# Designing a minibinder for ABHD10

How can one small protein meet charged side chains, exposed backbone and greasy patches all at once? This site, built largely from loops, mixes all three. Covering a nonpolar group is usually favorable, but covering a polar one strips away water that a new partner must replace.

The target is a bacterial protein annotated as mitochondrial palmitoyl-protein thioesterase ABHD10, or possibly one domain of it. All structures and binding changes here are computed predictions, not laboratory observations.

Target sequence: MTTVIFSHGQESGPWGTKIRAMAERVKSLGCTADSIDYRGIADPTERVVKLVRECAHIEDGLILVGSSMGGHVATAAAEELGAAGLFVLAPAYYMAGYESLTPPPPGMPICIVHGWHDDIVPAENSIRFARSCGATLHLIDGDHRLTANIDEINEYLTYFINKTTE

Starting 64-residue binder: MMTAEELEKKMDELFEQVRANPKNEKAKKEYQATVDQYIEEHGEIEDPELSKKLFKEFLPIFLN

Structure prediction before any mutation:
């Protein structure tokens, strides 16, 4: 049984437009989908603690999906949770002045989707992260939010889930 | 209920309090609650200028 856990960013909530669309796709594949509610938690380190605590019971088949700051949070939690896969959208990696806070790449398959026109998190930051660990990187014609690209992203997510869980 | 503009102004006021005193944990918490309220009452943040503001104000407040 594959469980997909979503982590939202600063511009959305646990059931924002992208997460709802991705959760529908995940359920259509026969997987469990749920989203962590980080509202009320300002500190990204505390968000990581919440993610680890809420997923600690998931023994096998955990896939973490995160967007923006939620991408950072999912990345930071992935190794401790023993995640089978990490799929991130416009992750908040290597932010200017805070580059050292990006965790080292965890040891499972990683897929990153990032928009060329992202003027919040430079696409170059995802290139840097992917180069360091060999992550799959989709650079697509999108902005930071990627909401216009969700159908394409759902195809990448479907492939990632299927390949990771064979 | 506060309008989107009133909530944005509240965010600005709280950011100035944190800038004036970076140890003001109450203001940091209230800033996050204000962003959460904005999203709850007015929807996901789609305005690119507000998005940039959140990243430039949020990251310094929360990333230590």
């Amino acid at each position: 049984m594959t469980t997909v856990i979503f982590s939202h960013g600063q511009e959305s909530g646990p059931w924002g437009t992208k997460i709802r669309a991705m959760a529908e796709r995940v359920k259509s594949l026969g997987c469990t989908a749920d989203s962590i509610d980080y509202r009320g938690i300002a500190d990204p380190t505390e968000r990581v603690v919440k993610l680890v605590r809420e997923c600690a019971h998931i023994e096998d088949g955990l896939i973490l999906v995160g967007s923006s700051m939620g991408g950072h949070v999912a990345t930071a939690a992935a190794e401790e949770l023993g995640a089978a896969g990490l799929f991130v959208l416009a992750p908040a990696y290597y932010m200017a002045g805070y580059e050292s806070l990006t965790p080292p790449p965890p040891g499972m398959p990683i897929c990153i989707v990032h928009g060329w026109h992202d003027d919040i998190v430079p696409a170059e930051n995802s290139i840097r992260f992917a180069r360091s660990c060999g992550a799959t990187l989709h650079l697509i014609d999108g902005d930071h939010r990627l909401t216009a690209n969700i159908d394409e992203i759902n195809e990448y997510l479907t492939y990632f889930i299927n390949k990771t869980t064979e | 209920m506060m309008t989107a503009e009133e909530l944005e102004k509240k965010m600005d006021e709280l950011f100035e309090q944190v800038r004036a005193n970076p140890k003001n944990e109450k203001a940091k918490k209230e800033y996050q609650a204000t962003v959460d309220q904005y999203i709850e009452e007015h929807g996901e943040i789609e305005d690119p200028e507000l998005s940039k503001k959140l990243f430039k104000e949020f990251l310094p407040i929360f990333l230590n």

The binder's second helix lies against target residues R39 to A42, and the following loop meets target E11, S12, G16, T17 and R145. Its third helix reaches the target's nonpolar M95 and I120. Each mutant is made from the template, meaning the best design so far, and every swap is in the binder.

## 1. Positions 36, 39, 46 and 58

What do D36->Y, I39->T, E46->Q and F58->Y do to the starting design?

The modelled interaction gets weaker. T39 and Y58 gain hydrogen bonds to target R39 and A42, but position 36 loses its bond to the target's G40 backbone, and Q46 leaves target R145. The gains apparently fall short of the losses, so the start remains the template.

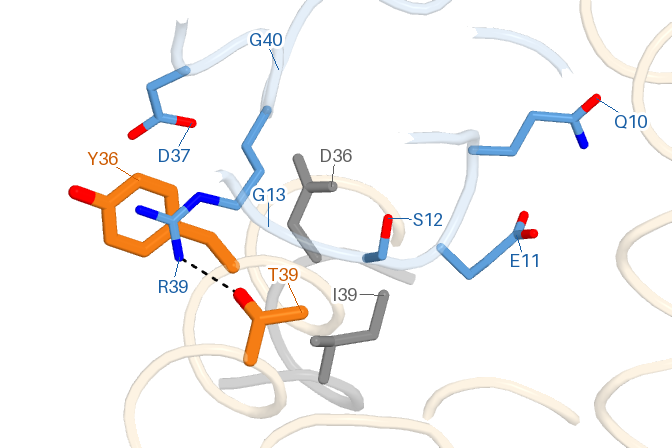
I39->T and D36->Y near target S12, R39 and G40, with old side chains gray, new ones orange and target residues blue. Throughout, dashed lines are the polar contacts of just the one model drawn; the description keeps to bonds found in a majority of the models.

## 2. Positions 32, 36, 46 and 58

How does the binder fare with Q32->M, D36->N, E46->M and F58->D?

Its modelled interaction becomes much weaker, and it cannot be placed reliably. Two acids that lie against target R39 and R145 turn neutral, while a charge replaces the ring against target Q10. Either change could contribute.

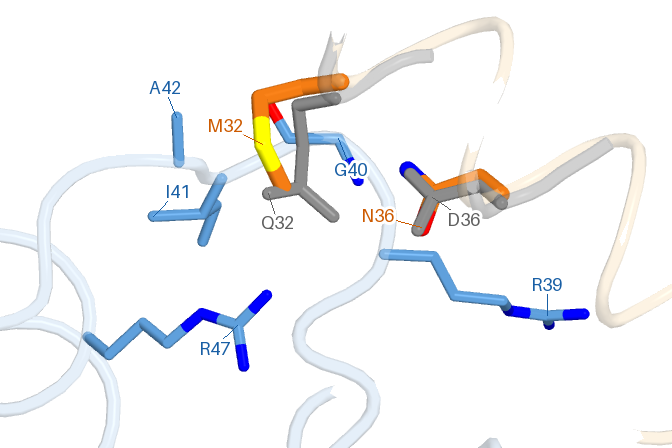
Q32->M and D36->N beside target R39, G40, I41 and A42.

## 3. Positions 36, 40, 46 and 51

What follows from D36->E, E40->D, E46->Q and S51->A?

The predicted interaction weakens sharply, leaving no trustworthy arrangement to inspect. In the template, D36 hydrogen-bonds to the target's G40 backbone and S51 to target E11. A longer acid may misalign the first bond, and alanine lacks the hydroxyl for the second.

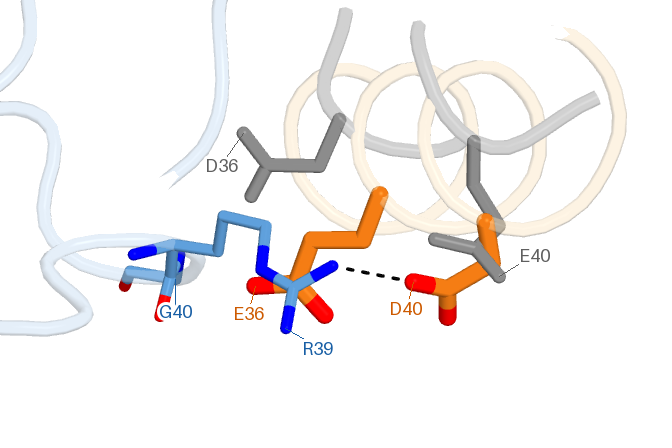
D36->E and E40->D beside target R39 and G40.

## 4. Positions 44 and 62

What happens when E44->P joins F62->L?

The modelled interaction gets far weaker, and the binder's position is uncertain. The template's E44 hydrogen-bonds to both the side chain and backbone of target T17, which proline's ring cannot do. That is a plausible cause, though shrinking F62 beside target A42 may also matter.

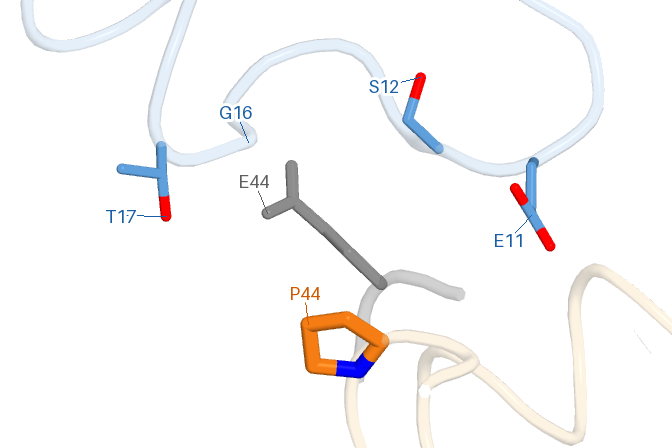
E44->P near target E11, S12, G16 and T17.

## 5. Positions 44, 46, 55 and 59

Where do E44->D, E46->Y, F55->Y and L59->F lead?

They give a much weaker modelled interaction, with no dependable complex. The shorter acid at 44 may not reach target T17, while the larger side chains at 55 and 59 may crowd target I120 and M95.

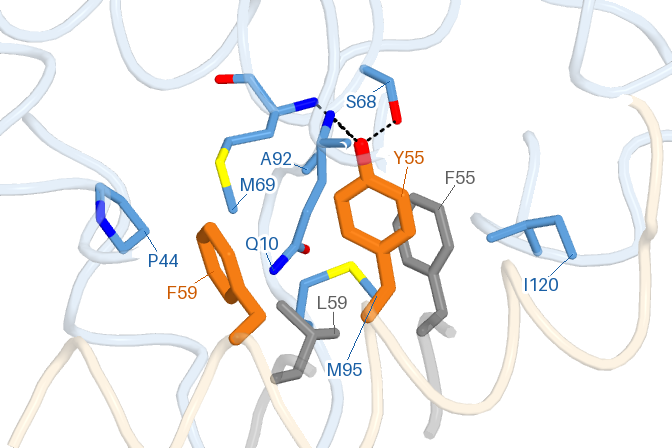
F55->Y and L59->F among target Q10, S68, M95 and I120.

## 6. Positions 54 and 55

How does the third helix respond to L54->N and F55->L?

The computed interaction gets much weaker. L55 still meets target I120 and adds target E11, and position 54 stays marginal. Despite some gains elsewhere, binder E44 loses its packing against target S12 and T17, suggesting that changes in the helix can disturb the loop.

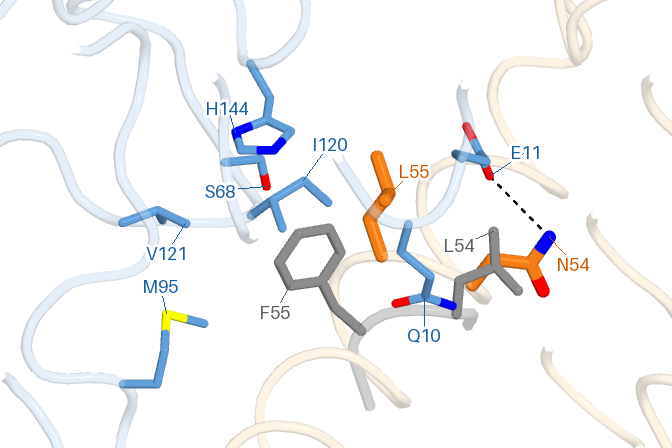
F55->L and L54->N near target Q10, E11 and I120.

## 7. Positions 44 and 55

What is the effect of E44->S with F55->Q?

A large weakening of the modelled interaction follows, and no clear placement emerges. Serine is probably too short to reproduce E44's bonds to target T17, and glutamine offers target I120 a polar amide in place of a greasy ring.

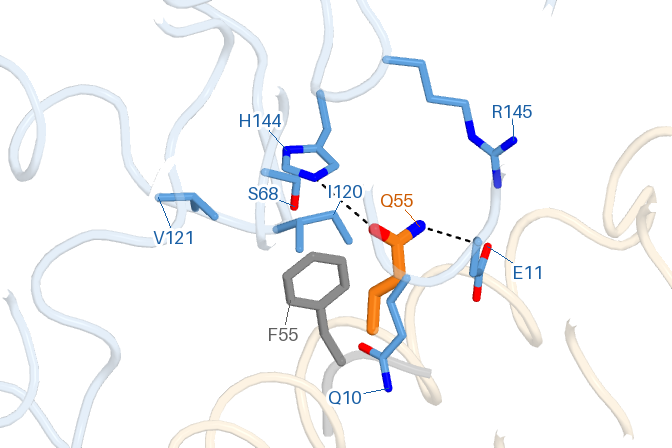
F55->Q among target Q10, I120, V121 and H144.

## 8. Positions 40 and 46

What if two acids become leucines, through E40->L and E46->L?

The predicted interaction is far weaker, with the docking unresolved. In the template, binder E40 forms a salt bridge with target R39, and binder E46 rests against target R145. Leucine cannot pair with either positive charge, which may explain the loss.

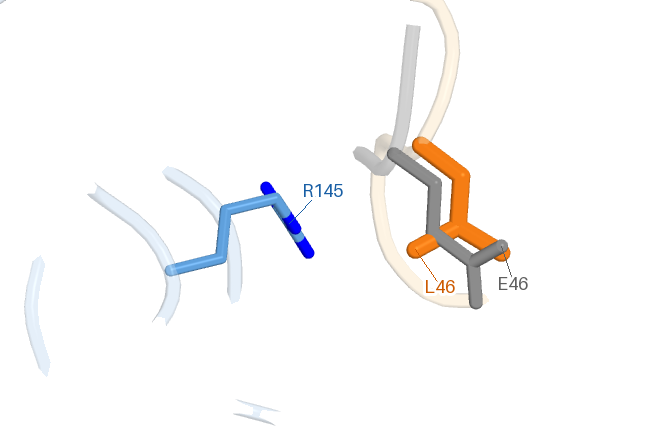
E46->L beside target R145.

## 9. Positions 28 and 55

Which way do K28->G and F55->Y move the prediction?

The modelled interaction gets much weaker, although Y55 keeps target I120 and gains a hydrogen bond to target S68. Position 28 gives up only a glancing contact with target A42, so the contacts do not explain the result. Glycine may loosen the helix, or burying the hydroxyl may cost more than its bond repays.

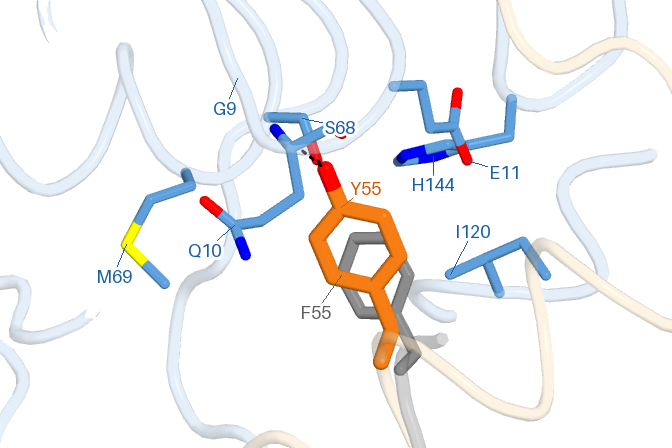
F55->Y near target S68, I120 and H144.

## 10. Positions 32 and 44

What comes of relocating a charge with Q32->E and E44->Q?

The computed interaction weakens greatly, and the binder finds no reliable position. The new acid replaces a neutral residue lying against target G40, I41 and A42, none of which offers a positive charge. Meanwhile, an amide at 44 may accept hydrogen bonds from target T17 less well.

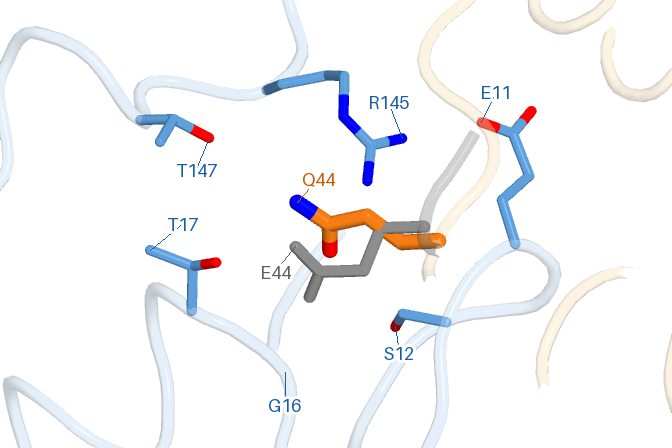
E44->Q near target S12, G16, T17 and R145.

## 11. Positions 58 and 64

How do F58->Y and N64->G compare with the template?

The modelled interaction gets stronger, and this mutant becomes the template. Neither new residue holds a steady target contact. Instead, binder K56 gains a hydrogen bond to the target's D119 backbone and contact with target I120, while binder L59 shifts from target M95 to Q10. The benefit may be indirect, and neither swap can claim it alone.

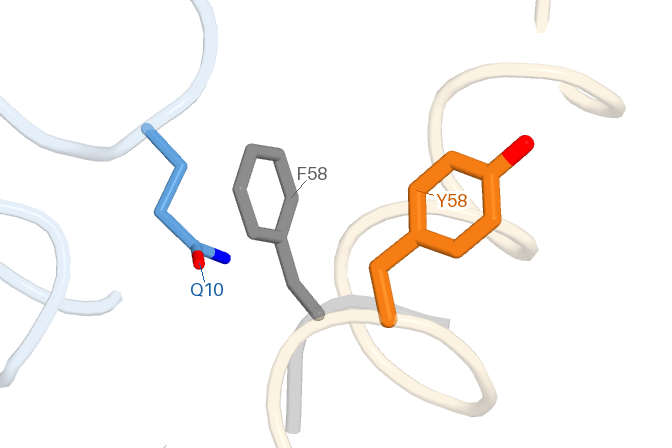
F58->Y beside target Q10.

## 12. Positions 52, 55, 56 and 63

What do K52->V, F55->G, K56->R and L63->Y bring?

The predicted interaction becomes much weaker. Positions 52, 55 and 56 all go from resting on target I120 to merely grazing it, and binder I45 loses its backbone bond to target E11. Y63 newly reaches target H72 and M95, but apparently cannot make up the difference.

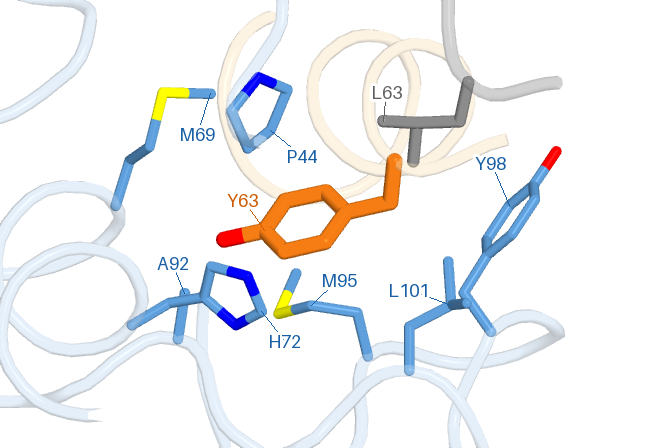
L63->Y among target P44, H72, M95 and Y98.

## 13. Positions 36, 39, 55 and 62

How does the site receive D36->W, I39->T, F55->W and F62->Y?

The modelled interaction is far weaker, without a credible bound structure. Tryptophan removes the acid that bonds to target G40 and may be too bulky beside target I120. Threonine also offers less nonpolar surface to target E11 and S12.

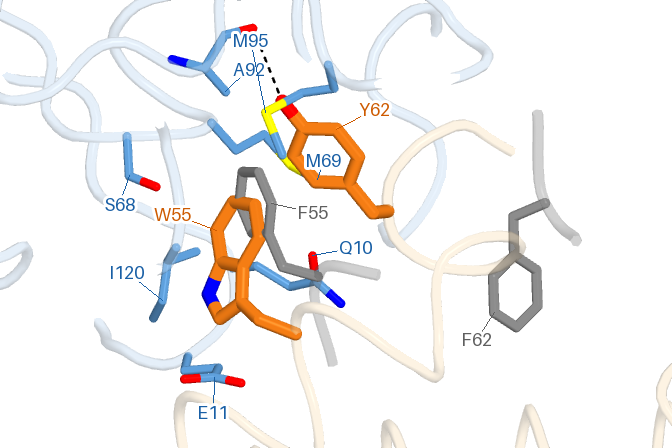
F55->W and F62->Y with target Q10, M69, M95 and I120.

## 14. Positions 40, 51, 57 and 61

What results from E40->D, S51->L, E57->Y and I61->M?

The computed interaction gets stronger, and all four swaps enter the template. L51 trades serine's hydrogen bond to target E11 for packing against target E11, I120 and R145; even charged side chains have carbon stems that leucine can cover. Binder E44 gains a bond to target S12, and binder E46 a salt bridge with target R145, though K56 loses its contacts.

D40 and Y57 have no steady partners, and M61 only brushes the target. L51 is thus the likeliest contributor, but it is not tested alone.

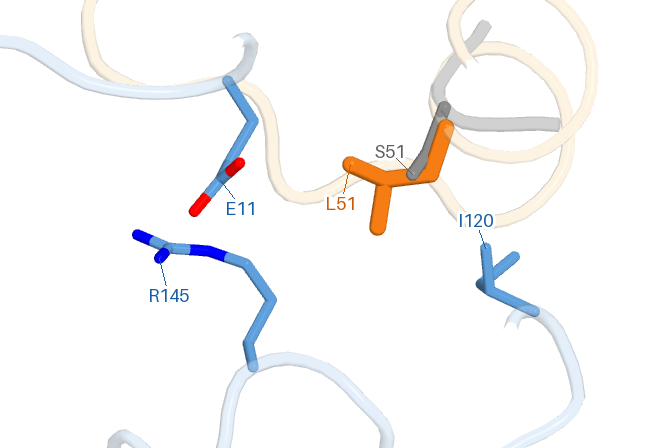
S51->L among target E11, I120 and R145.

## 15. Positions 39 and 44

What happens with I39->V and E44->P?

The modelled interaction gets much weaker. In this template, E44 hydrogen-bonds to target S12 and T17 and forms a salt bridge with target R145. Proline keeps only packing against target S12, and the smaller V39 loses target E11. Removing the polar network probably accounts for much of the drop.

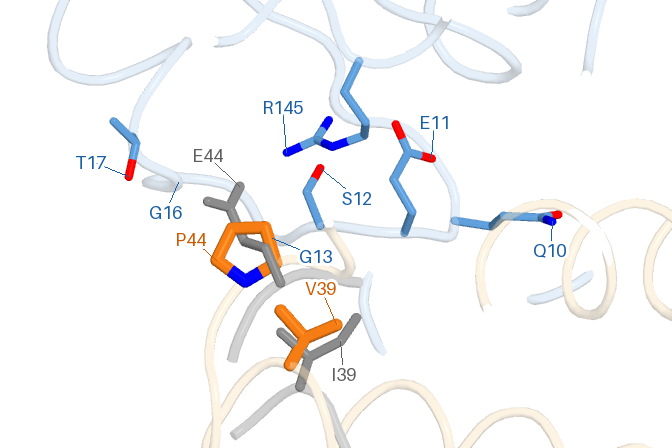
E44->P and I39->V near target E11, S12, T17 and R145.

## 16. Positions 55 and 59

How does F55->Y fare alongside L59->A?

The predicted interaction weakens. The template's F55 sits in a largely nonpolar pocket that includes target A92, M95, I120 and V121. Y55 bonds to target E11 and S68 but keeps only I120 from that pocket, and A59 loses target M95. The new hydrogen bonds seem a poor exchange for packing.

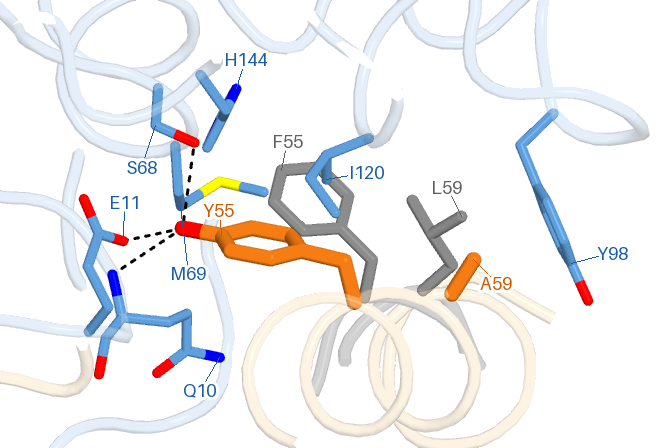
F55->Y and L59->A near target E11, S68, Y98 and I120.

## 17. Positions 1 and 62

What do M1->K and F62->Q change?

The modelled interaction grows stronger, so both swaps join the template. Q62 keeps target P44 and L101 but gives up target M69 and H72, and position 1 has no steady contact before or after. These contacts do not explain the gain, though a polar residue may suit a partly exposed position.

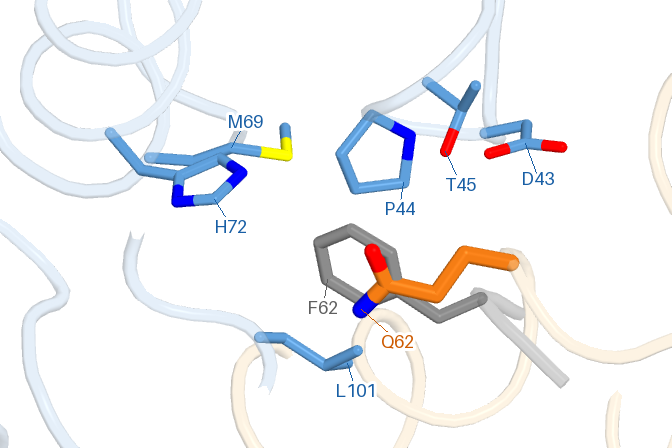
F62->Q near target P44, M69, H72 and L101.

## 18. Positions 51 and 54

Where do L51->E and L54->S take the design?

Its computed interaction gets far weaker, and its placement becomes unreliable. Glutamate at 51 could pair with target R145, but it might also be repelled by target E11. Serine at 54 removes most of the side chain that covers target Q10.

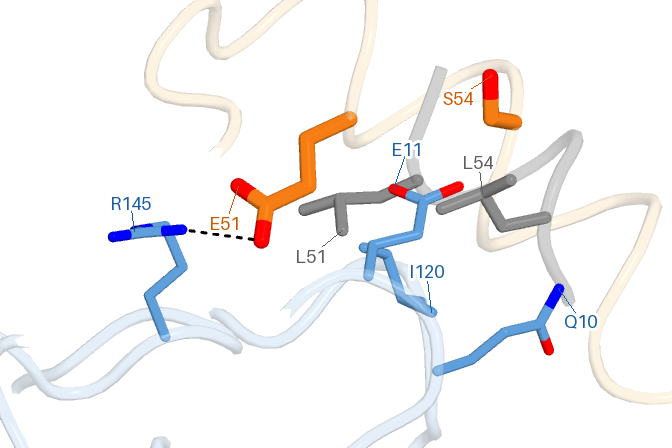
L51->E and L54->S near target Q10, E11, I120 and R145.

## 19. Positions 45 and 51

What is predicted for I45->N with L51->Y?

The modelled interaction becomes much weaker, with no well-defined complex. The template's I45 lies against target E11 while its backbone bonds to target E11 and R145. Asparagine retains those backbone groups but may position them differently, and tyrosine may not fit leucine's space.

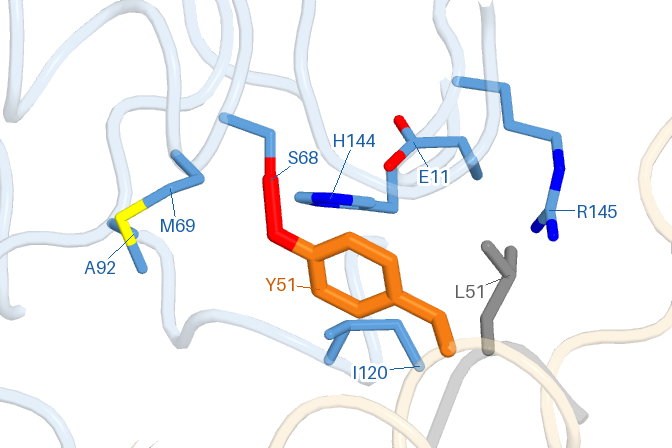
L51->Y among target E11, I120, H144 and R145.

## What the target asks of a binder

The best design overall is mutant 17, whose modelled interaction is far stronger than the starting design's and whose interface is confidently predicted. It carries M1->K, E40->D, S51->L, E57->Y, F58->Y, I61->M, F62->Q and N64->G.

Final sequence: KMTAEELEKKMDELFEQVRANPKNEKAKKEYQATVDQYIDEHGEIEDPELLKKLFKYYLPMQLG

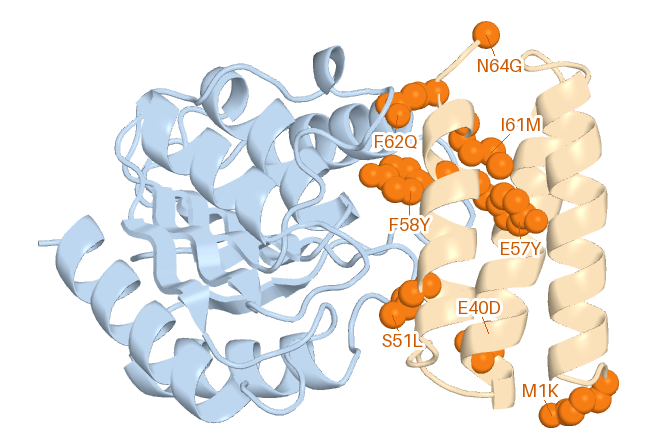
The final complex, with the target pale blue, the binder pale orange and side chains that differ from the start as orange spheres.

The predictions favor an acidic binder loop. Glutamate at 44 bonds to target S12 and T17, and it joins binder E46 in pairing with target R145. Between them, I45 supplies packing and backbone hydrogen bonds. On the second helix, the favored pattern is a neutral Q32 against target G40 to A42, a short acid at 36 for the target's G40 backbone, and isoleucine at 39 over target E11 and S12.

On the third helix, the predictions favor nonpolar side chains of fitting size: leucine at 51 against target E11, I120 and R145, phenylalanine at 55 in the pocket, and leucines at 54 and 59 over target Q10 and M95. Binder Y58 and Q62 show that more polar groups are accommodated near target P44.

The models argue against removing the loop's acids, putting glutamate or tyrosine at 51, or trading pocket packing for extra hydrogen bonds. Every mutant that replaces binder E44 or F55 has a weaker predicted interaction. Because the swaps always come in groups, these preferences are inferences, but they point toward preserving both the loop's polar network and the helix's close nonpolar fit.